The starting design was a 68-residue helical minibinder, modelled against Immunity protein 22 from Gimesia.

Target sequence: MRFETDGKISLWLFQETADEDLDDDILKTQFGITTYDEDMLEVGGSDEWKMTPLRKVFEPMSYSASWVEDALASAKELGIKKCRRAFLILNFAYDPQKVQNPLPADPVFLGVFDYADDD

Starting binder: MKELYPKIAKKYLKIIKEKIKEGKVSKTLFYILANQVMLEYGLKTPKDHKEIREFLLTLYKEAKKELQ

Predicted structure:
Amino acid sequence: MRFETDGKISLWLFQETADEDLDDDILKTQFGITTYDEDMLEVGGSDEWKMTPLRKVFEPMSYSASWVEDALASAKELGIKKCRRAFLILNFAYDPQKVQNPLPADPVFLGVFDYADDD
Amino acid sequence: MKELYPKIAKKYLKIIKEKIKEGKVSKTLFYILANQVMLEYGLKTPKDHKEIREFLLTLYKEAKKELQ
């Protein structure tokens, strides 16, 4: 499945640690994503899997001022205040309704948000 | 941007060497380390992210040679 969509970001949040020993691409293997632009992928959070408040995790991500409040609002609806890591894909609108695979419980797909090029 | 590379190398070559020794190198490590550099220097764009990540990958190659 391909989800490339200008002006959107997609976010996933890790609540649990994962094994990273190899070139494992969980978005392709577990979320039904065939391809995405790897130059548009960003990963926030701790290199030691430390639970970190979402605002701190999102802050350094591209264009975060334009989407951070929307993302925090969605996370609050799910009861999520911290994560171990966050995956972001720019210009990407993931739709779990189009995926036939059972989705994993972790990482949590948080949602799709509009962003603006403010930089 | 390239004017930042000596400072980045000073700190991150050591970090990358430690990750190699611990067996904790993965593709996502370099996205995470790039994100940390972005925060340290107030960078905010995907172009900056890519440039930093690519530079960190050159440090990884250097670190591997030095440890072998």

The binder laid its second helix across a target strand carrying Leu41, Glu42 and Val43, and reached on toward the target's Pro60. From the third helix, Pro46 nestled among the target's Met40, Ser62, Tyr63 and Leu90, while Lys50 and Arg53 formed salt bridges with target Asp39. The first helix contributed Lys19, paired with target Asp47. Much of the surrounding target surface was acidic.

All structures here were computed rather than measured, as was every verdict on whether a mutation strengthened, weakened or preserved binding.

## Variant 1: Y31K

Y31K, in the second helix, raised computed binding. The binder's Tyr31 had rested on the target's Leu41 and Val43 and hydrogen-bonded to the backbone of Glu38. Lysine kept all of this and added a hydrogen bond to the backbone of target Leu41. Elsewhere, binder Asn35 and Thr45 settled against target Met61 and Tyr63, respectively, though binder Lys27 lost its salt bridge to target Glu38.

Lysine probably suited the site because its aliphatic stem could cover the hydrophobic side chains while its amine reached backbone carbonyls. This variant became the parent sequence.

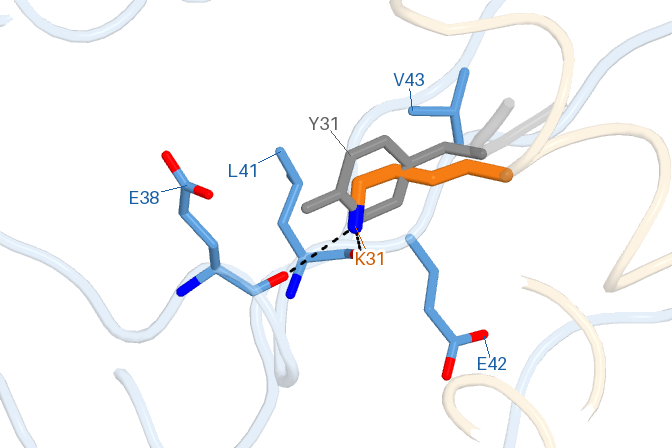
Y31K beside target Glu38, Leu41, Glu42 and Val43, with the old side chain in gray, the new one in orange and target residues in blue. Throughout, dashed lines are the polar contacts of just the one model drawn; some don't hold up in repeat predictions, and the text doesn't count them.

## Variant 2: K31L/I32L

K31L/I32L was a far poorer predicted binder than the parent sequence and was dropped. The binder's Leu31 still lay on target Leu41 and Val43, but had no amine to bond with the target backbone. Binder residue 32 shifted from the target's Val43 and Arg85 toward Gly44, Gly45 and Trp49. Losing the lysine's hydrogen bonds was a plausible cost, although the two mutations could not be separated.

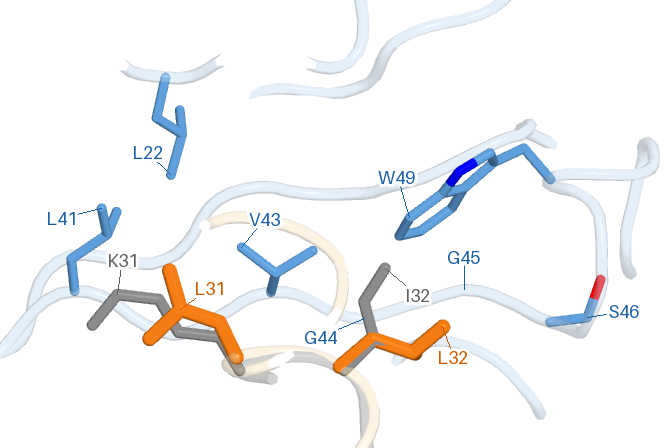
K31L/I32L with target Leu22, Leu41, Val43, Gly44, Gly45, Ser46 and Trp49.

## Variant 3: K44F

With K44F, in the loop between the second and third helices, predicted affinity was lower. The binder's Lys44 had made a backbone-to-backbone hydrogen bond with target Tyr63. Phenylalanine preserved it, leaned against Tyr63 and added a bond from its own backbone to target Ser62.

These local gains did not explain the decline. More distant losses, between binder Lys19 and target Asp47 and between binder Asn35 and target Met61, may have mattered, as may removing a positive charge near an acidic target. Lys44 stayed.

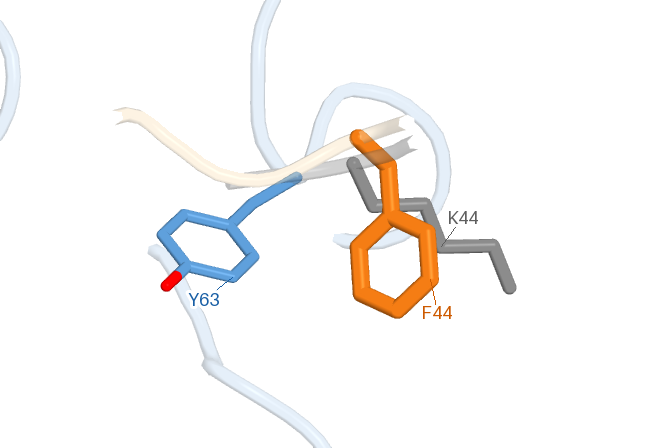
K44F next to target Tyr63.

## Variant 4: K27Y

K27Y underperformed badly in silico and was not kept. Early in the second helix, Lys27 had only grazed the target's Asp23 and Asp24, and tyrosine made similarly faint contact with target Glu20, Leu22 and Glu38. Binder Ile32 also came away from target Arg85.

Such light contacts hardly accounted for so large a drop. One reading was that lysine offered longer-range attraction to this cluster of carboxylates, which a bulky, neutral ring could not supply.

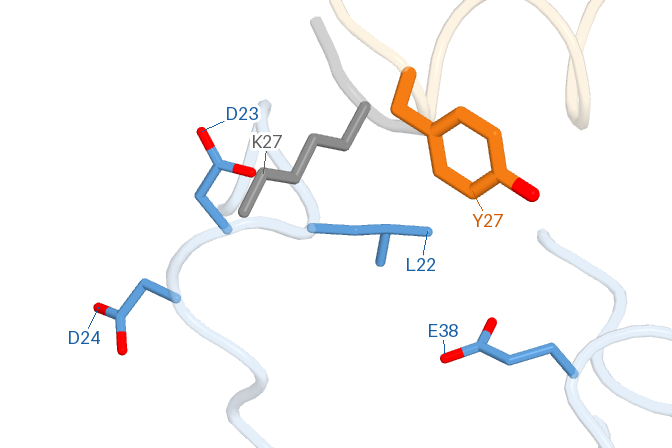
K27Y among target Leu22, Asp23, Asp24 and Glu38.

## Variant 5: L29F/M38K

The second-helix pair L29F/M38K was superior by the score. Binder Leu29 had had no consistent partner, whereas Phe29 lay against target Asp47. Binder Met38 had merely brushed the target's Pro60 and Ser62. Its replacement, Lys38, formed a salt bridge with target Glu42 and hydrogen-bonded to Ser62 and the backbone of Pro60.

The gain came despite binder Lys31 losing its bond to target Glu38 and binder Lys19 loosening its hold on target Asp47. The new polar network was an attractive explanation, but neither mutation was tested alone. Both entered the parent sequence.

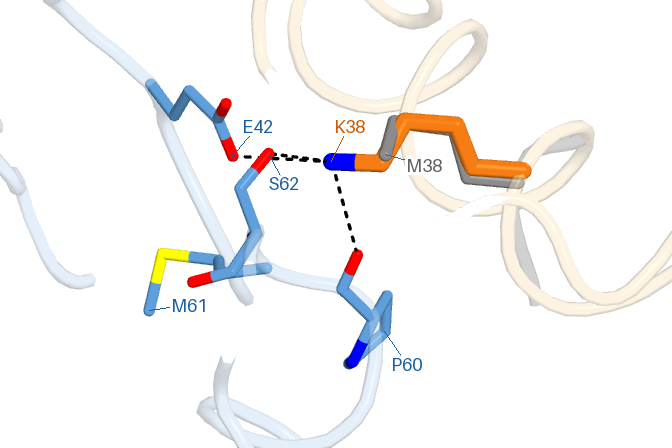
M38K with target Glu42, Pro60, Met61 and Ser62.

## Variant 6: K38I/T45S

Computed binding fell sharply with K38I/T45S, and the parent sequence stood. The binder's Ile38 touched target Pro60 but could make neither the lysine's salt bridge nor its hydrogen bonds. In the binder loop, Thr45 had rested on target Tyr63 and bonded through its backbone to target Ser62, whereas serine scarcely reached either. Both mutations thinned the contacts with the same target loop, so either or both could have been responsible.

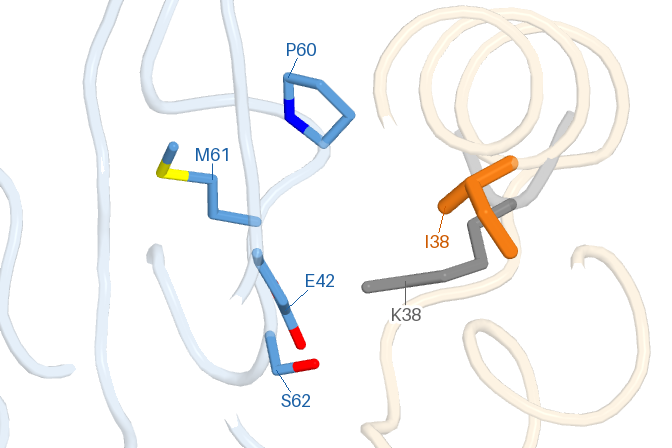
K38I facing target Glu42, Pro60, Met61 and Ser62.

## Variant 7: H49E

H49E, in the third helix, outperformed the parent sequence in silico. The binder's His49 had lain against target Glu42, and glutamate made only glancing contact there. Putting one acid near another offered no obvious local benefit.

The gain may have been indirect. Binder Lys31 recovered its hydrogen bonds to the backbone of target Glu38 and Leu41, and binder Lys19 gained a salt bridge with target Glu48, although binder Asn35 lost its bond to the backbone of target Val43. Perhaps removing the ring let the helices seat differently. H49E was carried forward.

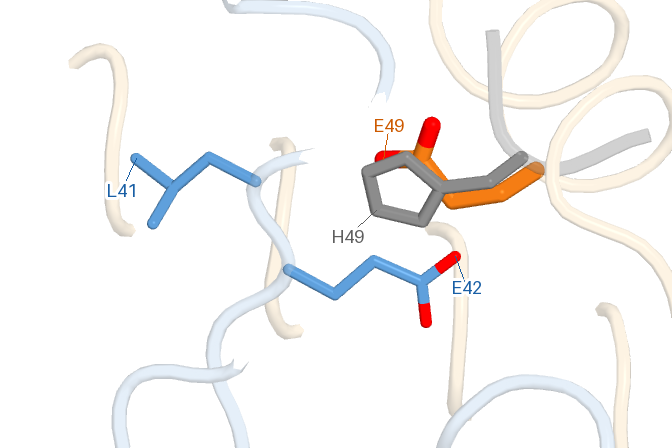
H49E near target Leu41 and Glu42.

## Variant 8: Y41H

Y41H left predicted affinity essentially unchanged. Neither tyrosine nor histidine at this second-helix position made lasting contact with the target, which probably explained the indifference. A new contact between binder Lys44 and target Asp119 brought no evident advantage, and Tyr41 was retained.

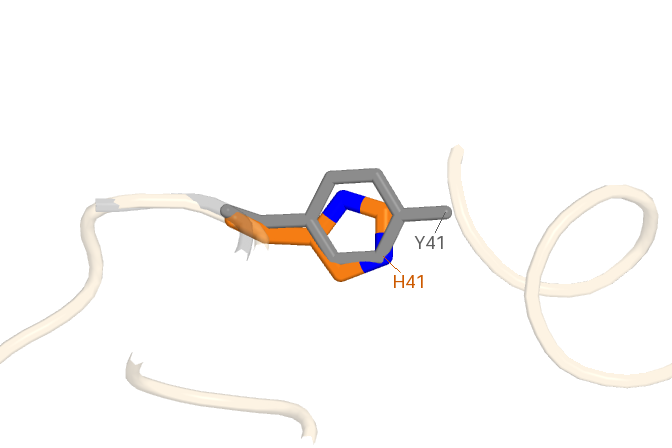
Y41H, with no target residue near enough to be drawn.

## Variant 9: T28S

T28S came out about level with the parent sequence by the score. In the second helix, Thr28 had sat against the target's Val43 and Arg85, and serine, lacking the methyl group, only skimmed them. That packing apparently contributed little. The mutation was not adopted.

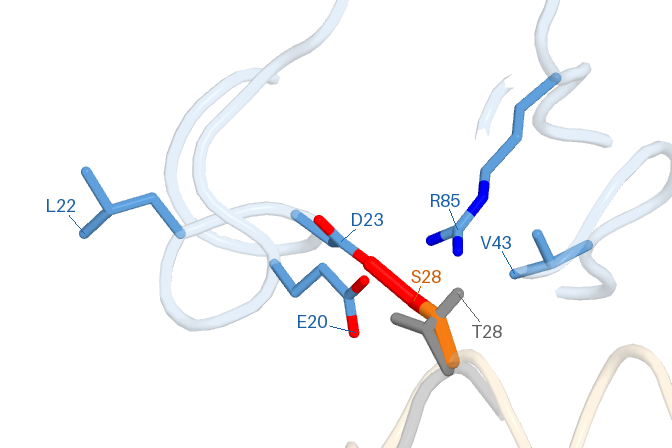
T28S with target Glu20, Leu22, Asp23, Val43 and Arg85.

## Variant 10: N35A

Computed binding held roughly steady with N35A. Midway along the second helix, Asn35 had hydrogen-bonded to target Glu42 and touched target Pro60. Alanine kept only the proline contact, while binder Glu49 moved against Glu42. The hydrogen bond seemed dispensable, perhaps because binder Lys38 already engaged the same carboxylate. The parent sequence kept Asn35.

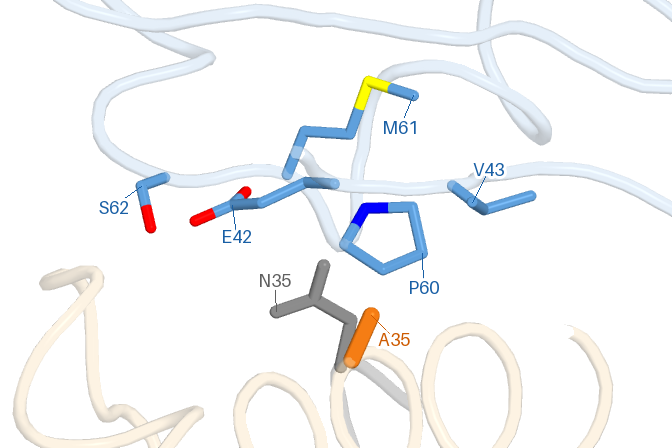
N35A beside target Glu42, Val43, Pro60, Met61 and Ser62.

## Variant 11: Q36H/T45V

Q36H/T45V was far inferior by the score and was discarded. In the parent sequence, second-helix Gln36 had only brushed target Gly45 and Pro60, while the loop's Thr45 engaged target Ser62 and Tyr63. The variant could not be placed reliably on the target, so there were no new contacts to interpret.

Valine resembles threonine in shape but lacks its hydroxyl, whereas the earlier serine lacked its methyl. Position 45 may have needed both groups, but each substitution had come with another mutation.

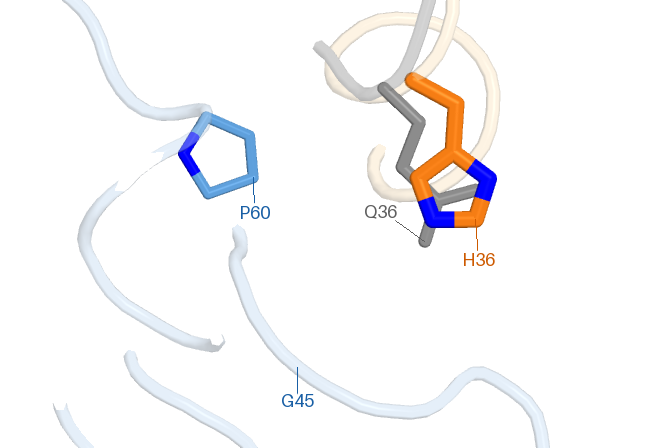
Q36H laid onto the parent sequence's pose, near target Gly45 and Pro60.

## Variant 12: I32D

Predicted affinity was much lower with I32D. The binder's Ile32 had fitted against target Val43, Asp47 and Arg85, while aspartate made only slight contact with Val43, Gly44 and Gly45. The salt bridge from binder Lys19 to target Glu48 also disappeared. The likely penalty was the loss of hydrophobic cover over Val43, compounded by a new negative charge beside an acidic target loop. Ile32 remained.

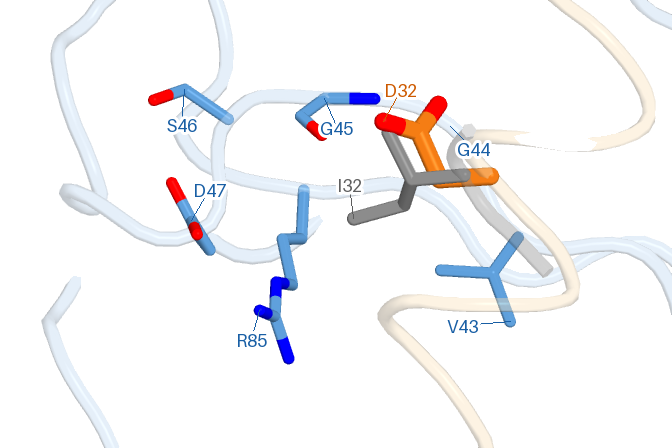
I32D with the target stretch from Val43 to Asp47, and Arg85.

## Variant 13: F29S/E49L

F29S/E49L underperformed the parent sequence by a wide margin in silico and was set aside. It removed the binder ring that had lain on target Asp47 and put a hydrophobic side chain where binder Glu49 had grazed target Glu42. No trustworthy arrangement of the complex emerged, so contacts could not show which mutation did the damage.

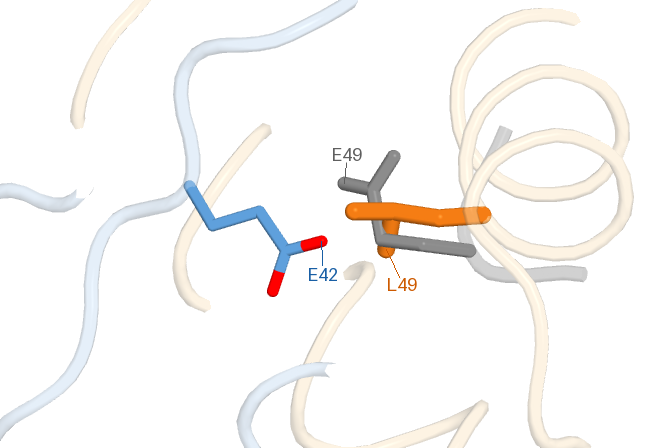
E49L next to target Glu42.

## Variant 14: F29Y

F29Y was about as good a predicted binder as the parent sequence. The binder's Tyr29 lay against target Asp47 just as phenylalanine had, suggesting that the ring supplied the contact and the hydroxyl added little. Phe29 was kept.

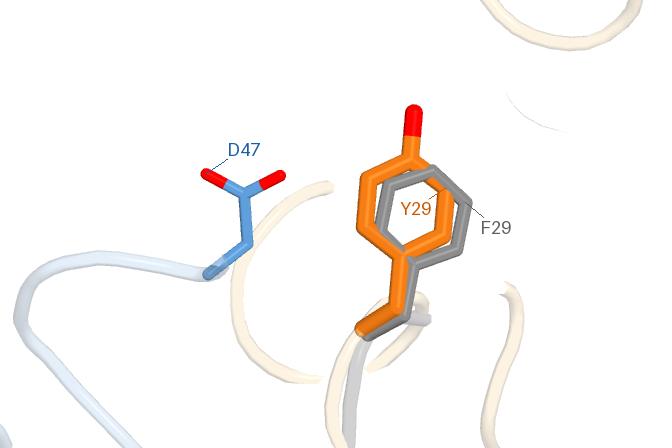
F29Y beside target Asp47.

## Variant 15: K19D/K44Y

K19D/K44Y sent computed binding steeply down and was not carried forward. First-helix Lys19 had formed salt bridges with target Asp47 and Glu48, and the loop's Lys44 had bonded backbone to backbone with target Tyr63. The variant's position on the target was too uncertain to read.

Aspartate at binder position 19 would be expected to turn attraction into repulsion. However, an aromatic residue at position 44 had already been unfavorable alone, so the charge reversal could not be given all the blame.

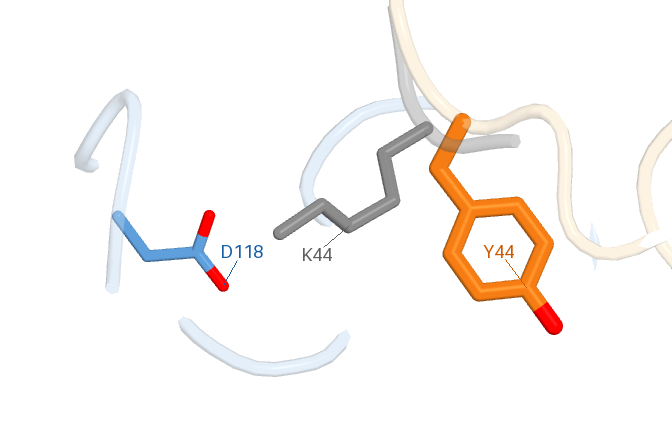
K44Y laid onto the parent sequence's pose, near target Asp118.

## Variant 16: I32Y

I32Y made no appreciable difference to predicted affinity. Where binder Ile32 had touched target Val43, Asp47 and Arg85, tyrosine kept Val43, extended over Gly45, Ser46 and Trp49, and hydrogen-bonded to the backbone of Asp47. Binder Lys24 and Lys27 gained salt bridges to target Glu48 and Glu38, respectively, but binder Phe29 lost its contact with Asp47. Gains and losses seemed to cancel, and the parent sequence was left as it was.

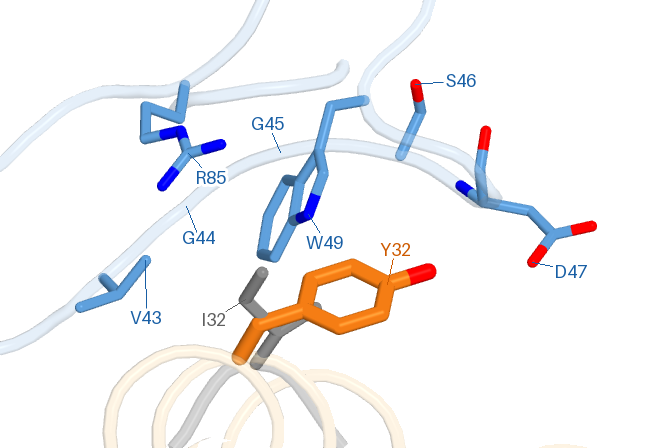
I32Y with the target stretch from Val43 to Asp47, plus Trp49 and Arg85.

## The final design and what the target favored

The best design was variant 7, carrying L29F/Y31K/M38K/H49E. It was a far better predicted binder than the starting design, and its interface was modelled with confidence.

Final binder: MKELYPKIAKKYLKIIKEKIKEGKVSKTFFKILANQVKLEYGLKTPKDEKEIREFLLTLYKEAKKELQ

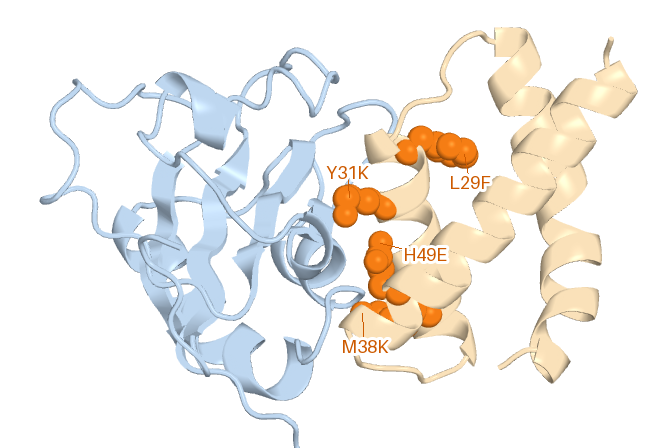
The whole final complex, with the target in pale blue, the binder in pale orange and the side chains that differ from the start as orange spheres.

The predictions favored a binder that covered the target's Val43 and Pro60 with nonpolar groups and met the nearby acids and backbone carbonyls with lysines. On the binder, Lys31 reached the backbone of target Glu38 and Leu41, Lys38 linked target Glu42 to Pro60 and Ser62, Lys27 paired with target Asp23, and Lys19 with target Asp47 and Glu48. Single mutations supported lysine at positions 27, 31 and 44, while the case for 19 and 38 rested on paired changes. Positive charge was not preferred everywhere, since glutamate outscored histidine at position 49.

Binder position 32 did best with a sizeable hydrophobic surface, either isoleucine or tyrosine, and position 29 accepted phenylalanine or tyrosine. Positions 28 and 35 tolerated smaller side chains, and 41 tolerated histidine. Binder Leu39 on target Pro60, Pro46 against target Met40, Tyr63 and Leu90, and Lys50 and Arg53 on target Asp39 were present at both start and finish, but were never varied.

The predictions argued against an acid at binder position 32 and against trading the lysines at 27 or 44 for aromatic rings. Less directly, they disfavored an acid at 19, purely aliphatic side chains at 31 or 38, and replacing Thr45 in the loop that lay along the target's Ser62 and Tyr63.